# A helical minibinder against a bacterial HIT family hydrolase

The target was a bacterial hydrolase of the histidine triad (HIT) family, possibly one domain of a longer protein.

Target sequence: MPQVLYRPQRKDYILKIYKPEGCVFCTAIRAGKSEESLIVYTGKNASVIMNKFPYNSGHLLIVPNRHCEHVYDLSEEEYTDFTNLLPLTLKVLKKSFNAAGFNVGMNLGYAAGAGIPEHLHQHVIPRWVGDANFLPLIAKTKVMIENLQQVYERLEKNFAELV

Starting binder: SQEEEDERDKRRIIDLAFEADELLAEMRAISREAMRAFLRRLKEQLARFKRTGDYREFREALEEILREMREWIRENRNQ

Co-folded model of the target and the binder:
Amino acid sequence: MPQVLYRPQRKDYILKIYKPEGCVFCTAIRAGKSEESLIVYTGKNASVIMNKFPYNSGHLLIVPNRHCEHVYDLSEEEYTDFTNLLPLTLKVLKKSFNAAGFNVGMNLGYAAGAGIPEHLHQHVIPRWVGDANFLPLIAKTKVMIENLQQVYERLEKNFAELV
Amino acid sequence: SQEEEDERDKRRIIDLAFEADELLAEMRAISREAMRAFLRRLKEQLARFKRTGDYREFREALEEILREMREWIRENRNQ
Repeated sequence: MPQVLYRPQRKDYILKIYKPEGCVFCTAIRAGKSEESLIVYTGKNASVIMNKFPYNSGHLLIVPNRHCEHVYDLSEEEYTDFTNLLPLTLKVLKKSFNAAGFNVGMNLGYAAGAGIPEHLHQHVIPRWVGDANFLPLIAKTKVMIENLQQVYERLEKNFAELV
Repeated sequence: SQEEEDERDKRRIIDLAFEADELLAEMRAISREAMRAFLRRLKEQLARFKRTGDYREFREALEEILREMREWIRENRNQ
């Protein structure tokens, strides 16, 4: 088996840096959908959050709403909701970013490089063909980084439309 | 103020970047060569912006390129 699906870049360690007084996911989920929390979708048992320090602008995280570490800690209903957000998230990213492909995966546990191992999260990362898209080239510029609000608005709208 | 004008240009630039990828995808279905030519022009303006830091110049350049892309698509869609 290839080990290609192993780790998205170092984004997970960046998230670890930003948990000064508790779980950053729990805090965002309690706050609800907003530009401040970066929650772009709230479901009954799982939510979708923009990665604040993205590998690219469309790097999203699917998280269960309950603070739990392991996939096997999820109830059947929680697991169903958590997994069902993936197809929705992929459709939203295709619509919002014209993504050509995706990397999807989890870093389970600290040994796998999870930045926040105590709260389960699934990475969804859009990919583009290198000589066919402009967004990936501008995504790393100050223009995009300083205007996450505008990206948030697009994602939140498209989640609402595709639910 | 200059800061306020820059913020408006930044927001417009982001809208144009999203539209550019929509137009590039549409152009690719018609002509990969044309798509690549317009993408090269977009890349050159980005490189120029990285040197100058001039938001208004960058926004205006993107507006013009996208206008040409929309026109190209209209002229070539049914050919």

The site ran from a target loop bearing Asp131, Ala132, Asn133 and Phe134 through the hydrophobic Leu135, Leu137, Ile138 and Val143 to a more polar helix carrying Asn147, Gln150 and Arg154. Target Ser96, Phe97 and Asn98 lay alongside. The binder met this surface with three helices and had 79 residues, so all higher numbers belong to the target.

All structures and effects on binding came from prediction, not measurement. Each trial modified the incumbent, the best design up to that point, and was judged against it.

## Around the Asp131–Ile138 stretch

The first trial changed Leu46 to Ile in the binder's second helix, which was predicted to be harmful. Leucine had rested against target Phe134 and Leu137. Isoleucine kept both and reached Ile138, while binder Glu22 gained a salt bridge to Arg154. These contacts did not explain the loss, though isoleucine branches next to the backbone and generally suits helices less well.

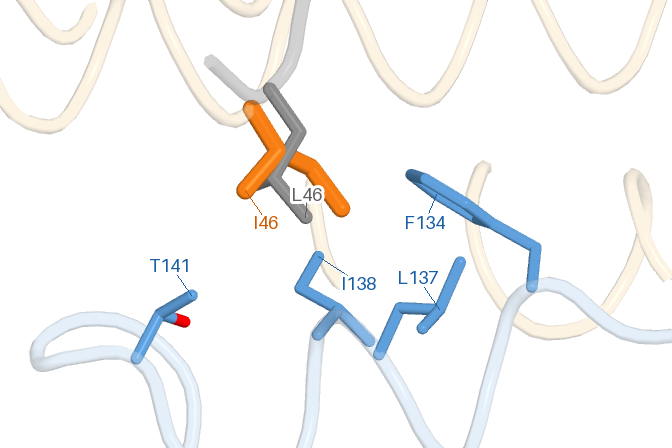
Leu46 to Ile beside Phe134, Leu137 and Ile138, with the old side chain gray, the new one orange and target residues blue. Here and below, any dashes link polar atoms that lie close in one sampled model; the description keeps to bonds found in a majority of the models.

Changing Met35 to Tyr, in the same helix, was also predicted to be harmful. Methionine's contact with target Ala132 gave way to a hydrogen bond with that residue's backbone, and binder Lys43 bonded to the backbone of Asp131. However, binder Asp21 lost its hydrogen bond to Asn133, Leu24 left Asn133, and Leu39 left Asp131. The rigid ring may have unsettled the fit along the loop.

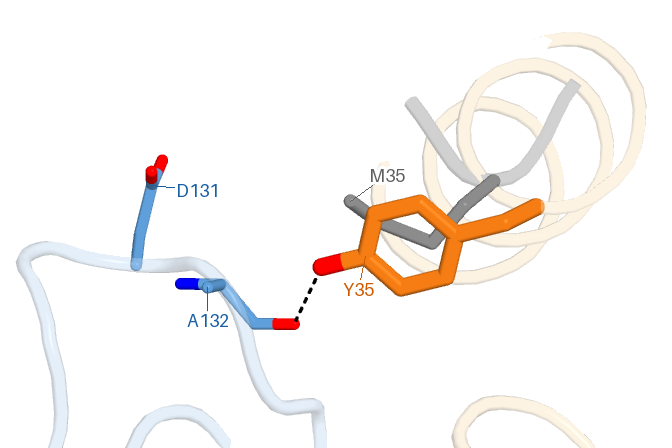
Met35 to Tyr beside target Asp131 and Ala132.

Ala25 to Pro, in the first helix, came out as harmless in the prediction. Alanine had only grazed target Asn98, and proline brushed Ala132 as well. Elsewhere, binder Arg11 gained a salt bridge to Glu153. Proline usually disrupts helices, but this peripheral position apparently tolerated it. The incumbent stayed in place.

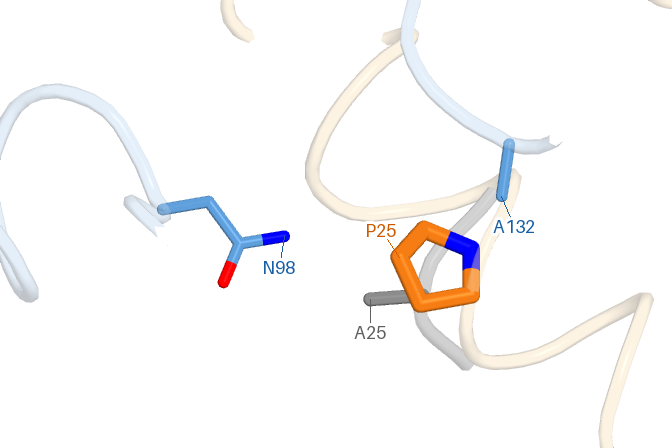
Ala25 to Pro near target Asn98 and Ala132.

## Along the binder's first helix

Replacing Lys10 with Ala was predicted to be helpful, and this design became the incumbent. Lysine had formed a salt bridge with target Glu146, whereas alanine lay lightly against Val143, Asn147 and Gln150. Exposed salt bridges often contribute little, because water competes for both charges. A small, helix-favoring residue may simply have fitted more easily.

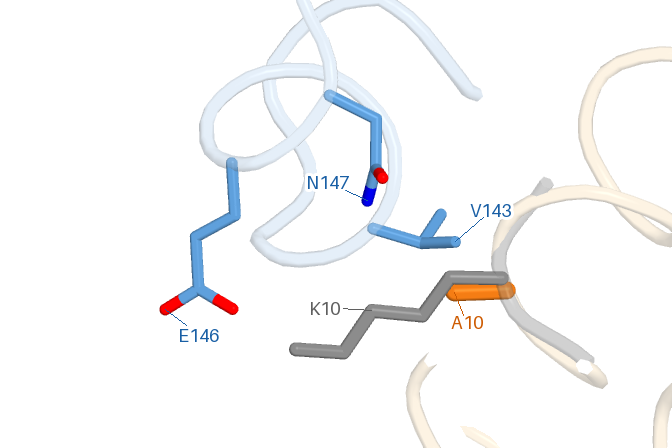
Lys10 to Ala with target Val143, Glu146 and Asn147.

The next trial combined Arg11 to Leu with Ile14 to Arg and was predicted to be very harmful. Arg11 had leaned on target Gln150 and made a backbone hydrogen bond with it, while Ile14 had nestled among Val143, Met144, Asn147 and Gln150. The variant could not be placed reliably on the target. Crowding a long, charged side chain into the space of Ile14 was a plausible cause, but neither change was tested alone.

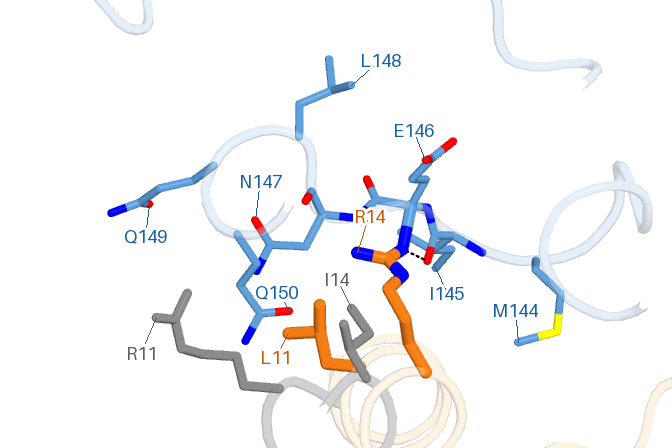
Arg11 to Leu and Ile14 to Arg near target Met144, Asn147 and Gln150.

Shortening Glu22 to Asp was predicted to be harmless and was not carried forward. Glutamate had no consistent partner on the target. Aspartate formed a hydrogen bond to Asn98, but binder Asp21 lost its backbone hydrogen bond to the same residue, so the two effects may have cancelled.

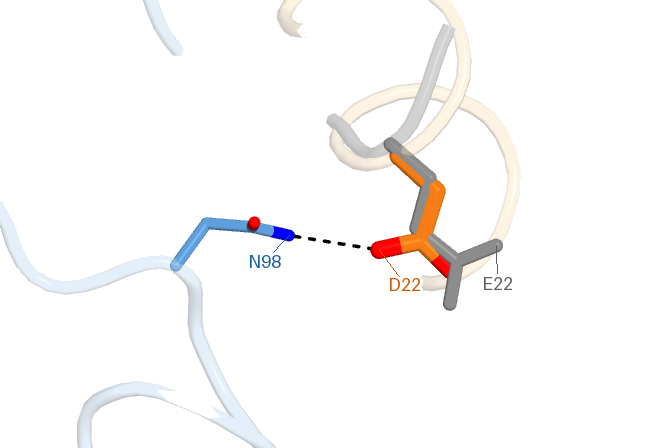
Glu22 to Asp beside target Asn98.

Phe18 to Glu, together with Tyr55 to Phe in the third helix, was predicted to be severely harmful. In the starting design, Phe18 had covered target Ser96, Phe97, Leu135 and Arg154, and Tyr55 had rested on Val143. No dependable binding arrangement emerged for the variant. Exchanging a ring for a charge on a largely hydrophobic patch seemed the likelier problem, although the lost tyrosine hydroxyl could not be excluded.

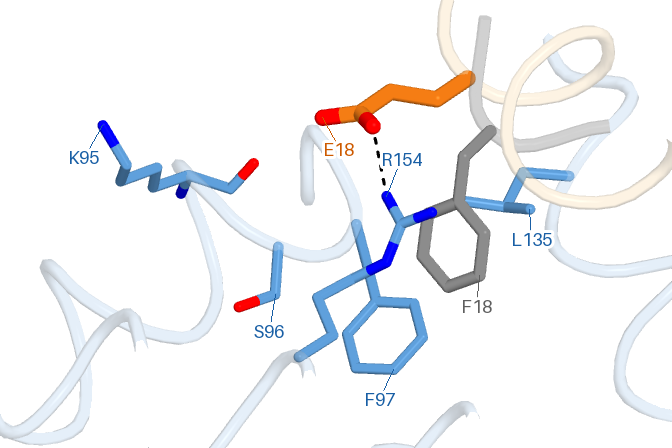
Phe18 to Glu with target Ser96, Phe97, Leu135 and Arg154.

## The third helix and Phe134

Enlarging Leu62 to Trp was predicted to be very harmful. Leucine had been one of several binder side chains surrounding target Phe134, and with tryptophan the position of the binder became uncertain. The double ring probably needed more room than this cluster offered.

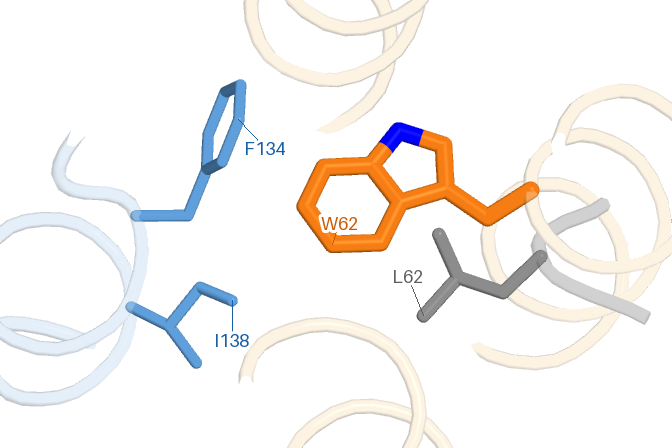
Leu62 to Trp near target Phe134 and Ile138.

Leu62 to Tyr was likewise predicted to be highly harmful. It too replaced the leucine contact with Phe134 and yielded no trustworthy complex. Together, the two trials suggested that large, rigid aromatics fitted poorly here, whether by crowding the target or by distorting the binder's core.

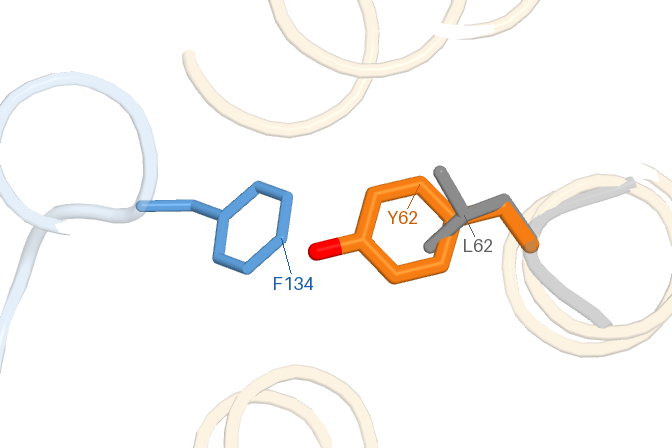
Leu62 to Tyr beside target Phe134, with the variant overlaid on the earlier design's pose.

## From the Asn133 loop to Val143 and its neighbors

Pairing Ala10 to Asn with Leu46 to Ala was predicted to be strongly harmful. Asparagine made firmer contact with target Val143 than alanine had. Leu46 had spanned Phe134, Leu137 and Ile138 in the incumbent, but alanine reached only Phe134. Binder Phe58 shifted from Ile138 to Phe134, Ala20 gained contact with Phe134, and Tyr55 traded Val143 for a hydrogen bond to Glu146. A gap at position 46 could account for this rearrangement, though the asparagine may have contributed.

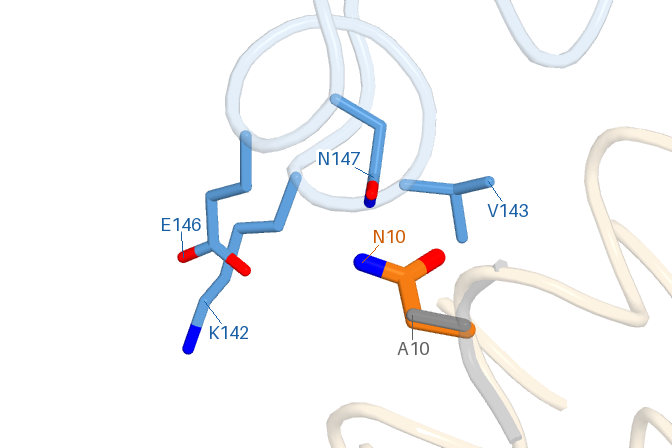
Ala10 to Asn with target Val143, Glu146 and Asn147.

Ile14 to Val and Leu39 to Ile were jointly predicted to be helpful, and both entered the new incumbent. Valine, one carbon smaller, retained the contacts with target Val143, Met144, Asn147 and Gln150. In the second helix, position 39 kept Asp131 and Ala132 but exchanged Phe134 for Asn133. Both changes preserved hydrophobic character and may have refined the fit, but the gain could not be assigned to either.

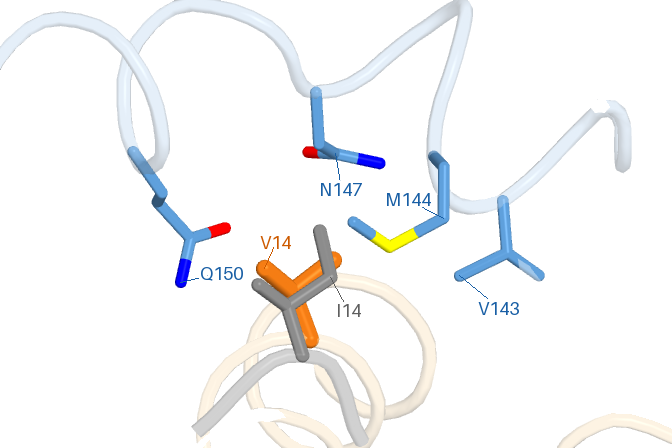
Ile14 to Val among target Val143, Met144, Asn147 and Gln150.

Changing Leu24 to Gln in the first helix was predicted to be very harmful. Leucine had only skimmed target Ala132, Asn133 and Phe134, and glutamine made similarly light contact with Asn98, Ala132 and Asn133. Meanwhile, binder Asp21 lost its packing against Phe134, and Ile39 lost Asn133. Leucine may therefore have supported its neighbors in a way that a polar side chain could not.

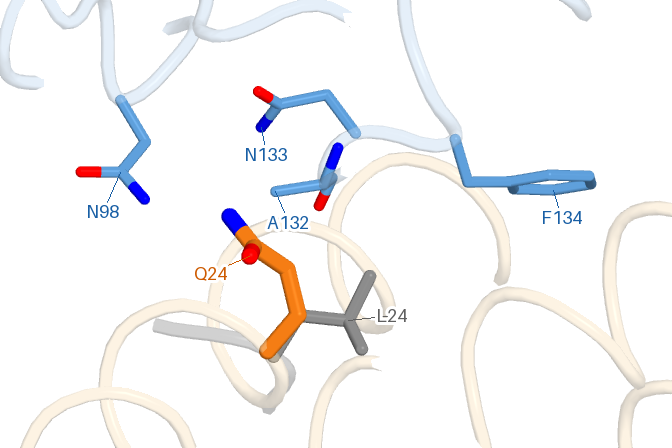
Leu24 to Gln near target Asn98, Ala132, Asn133 and Phe134.

Phe49 to Tyr, in the second helix, was predicted to be harmless and did not displace the incumbent. The ring stayed against target Val143 and added a hydrogen bond to its backbone, while binder Val14 lost contact with Val143. The new bond apparently brought no net benefit.

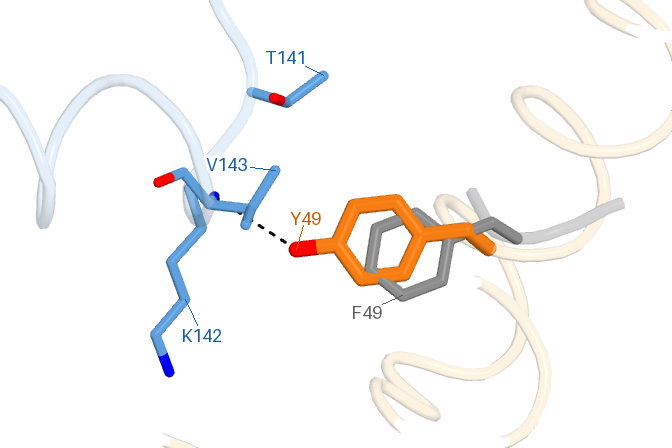
Phe49 to Tyr beside target Thr141, Lys142 and Val143.

## Facing Ile138 and Val143

Reducing Ala17 to Gly in the first helix was predicted to be highly harmful. Alanine's methyl group had sat against target Phe134 and Ile138. Glycine made only faint contact with these and Leu135, and binder Phe58 also lost Ile138. Removing the methyl probably left a cavity and made the helix more flexible.

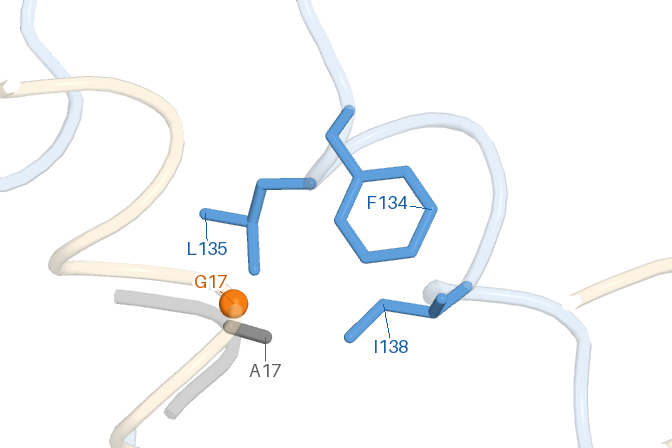
Ala17 to Gly facing target Phe134, Leu135 and Ile138.

Combining Ala17 to Arg with Leu46 to Phe was predicted to be severely harmful. Both original residues had touched target Phe134 and Ile138, with Leu46 also reaching Leu137. The variant had no reliably modelled placement. Both changes added bulk to the same hydrophobic region, and one added charge, so either could have been responsible.

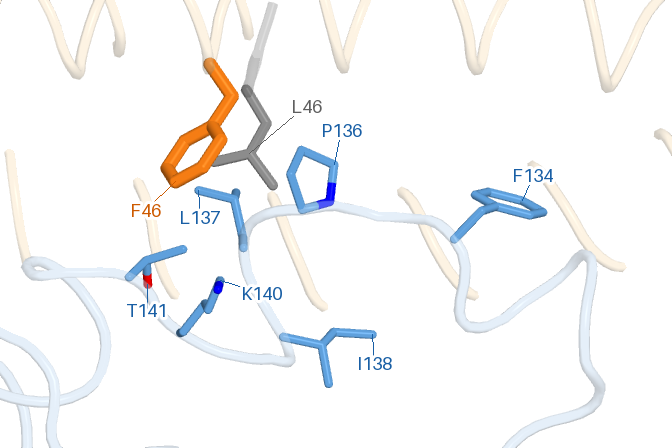
Leu46 to Phe near target Phe134, Leu137 and Ile138.

For Tyr55 to Trp, the predicted effect was very harmful. Tyrosine had lain against target Val143, and tryptophan kept that contact while adding Lys142. The contacts alone did not explain so large a loss.

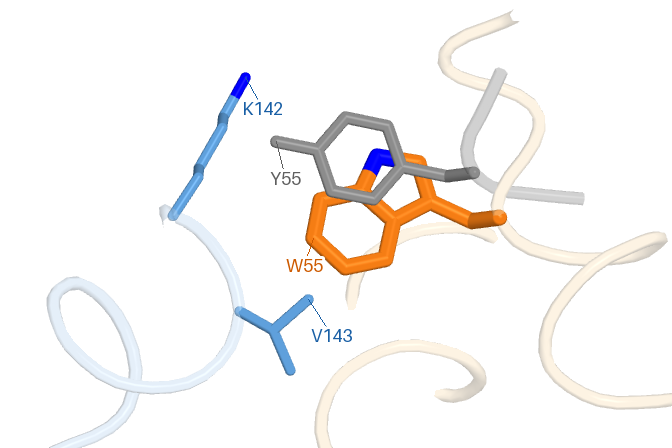
Tyr55 to Trp beside target Lys142 and Val143.

## The resulting interface

The best design carried Lys10 to Ala, Ile14 to Val and Leu39 to Ile. It was predicted to bind far better than the starting binder, with a confidently modelled interface.

Final binder: SQEEEDERDARRIVDLAFEADELLAEMRAISREAMRAFIRRLKEQLARFKRTGDYREFREALEEILREMREWIRENRNQ

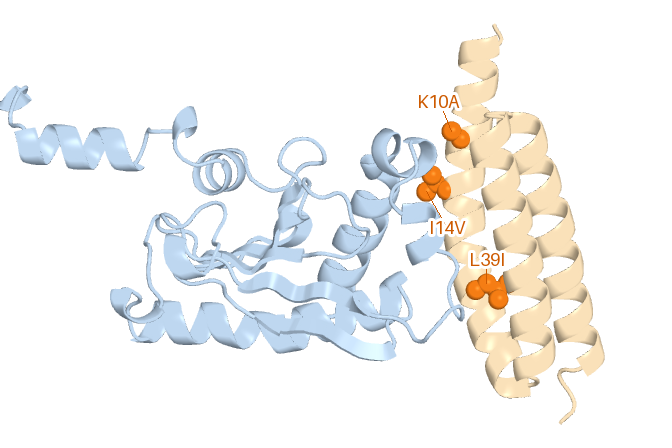
The final complex, with the target pale blue, the binder pale orange and side chains differing from the start shown as orange spheres.

The predictions favored a closely fitted hydrophobic surface around target Phe134, Leu137 and Ile138. This meant alanine at binder position 17 and leucines at 46 and 62, accompanied by Ala20, Leu42 and Phe58, with Leu24 in apparent support. Target Val143 was met by Ile13, Val14, Tyr55 and either phenylalanine or tyrosine at 49. Phe18 covered Phe97 and Leu135, while the nonpolar Met35 and Ile39 lined the loop. At position 10, small alanine was preferred to lysine.

Polar contacts framed this surface. Binder Asp21 hydrogen-bonded to Asn133 and the backbone of Phe134 and Leu135, Arg11 and Asp15 engaged Gln150, and Lys43 paired with Asp131, although none of these was changed alone.

The predictions argued against larger rings at 35, 55 and 62, glycine at 17, glutamine at 24 and isoleucine at 46. Less directly, since the evidence came from paired changes, they discouraged charges at 14, 17 and 18. Overall, they favored preserving the hydrophobic fit over adding hydrogen bonds at its edges.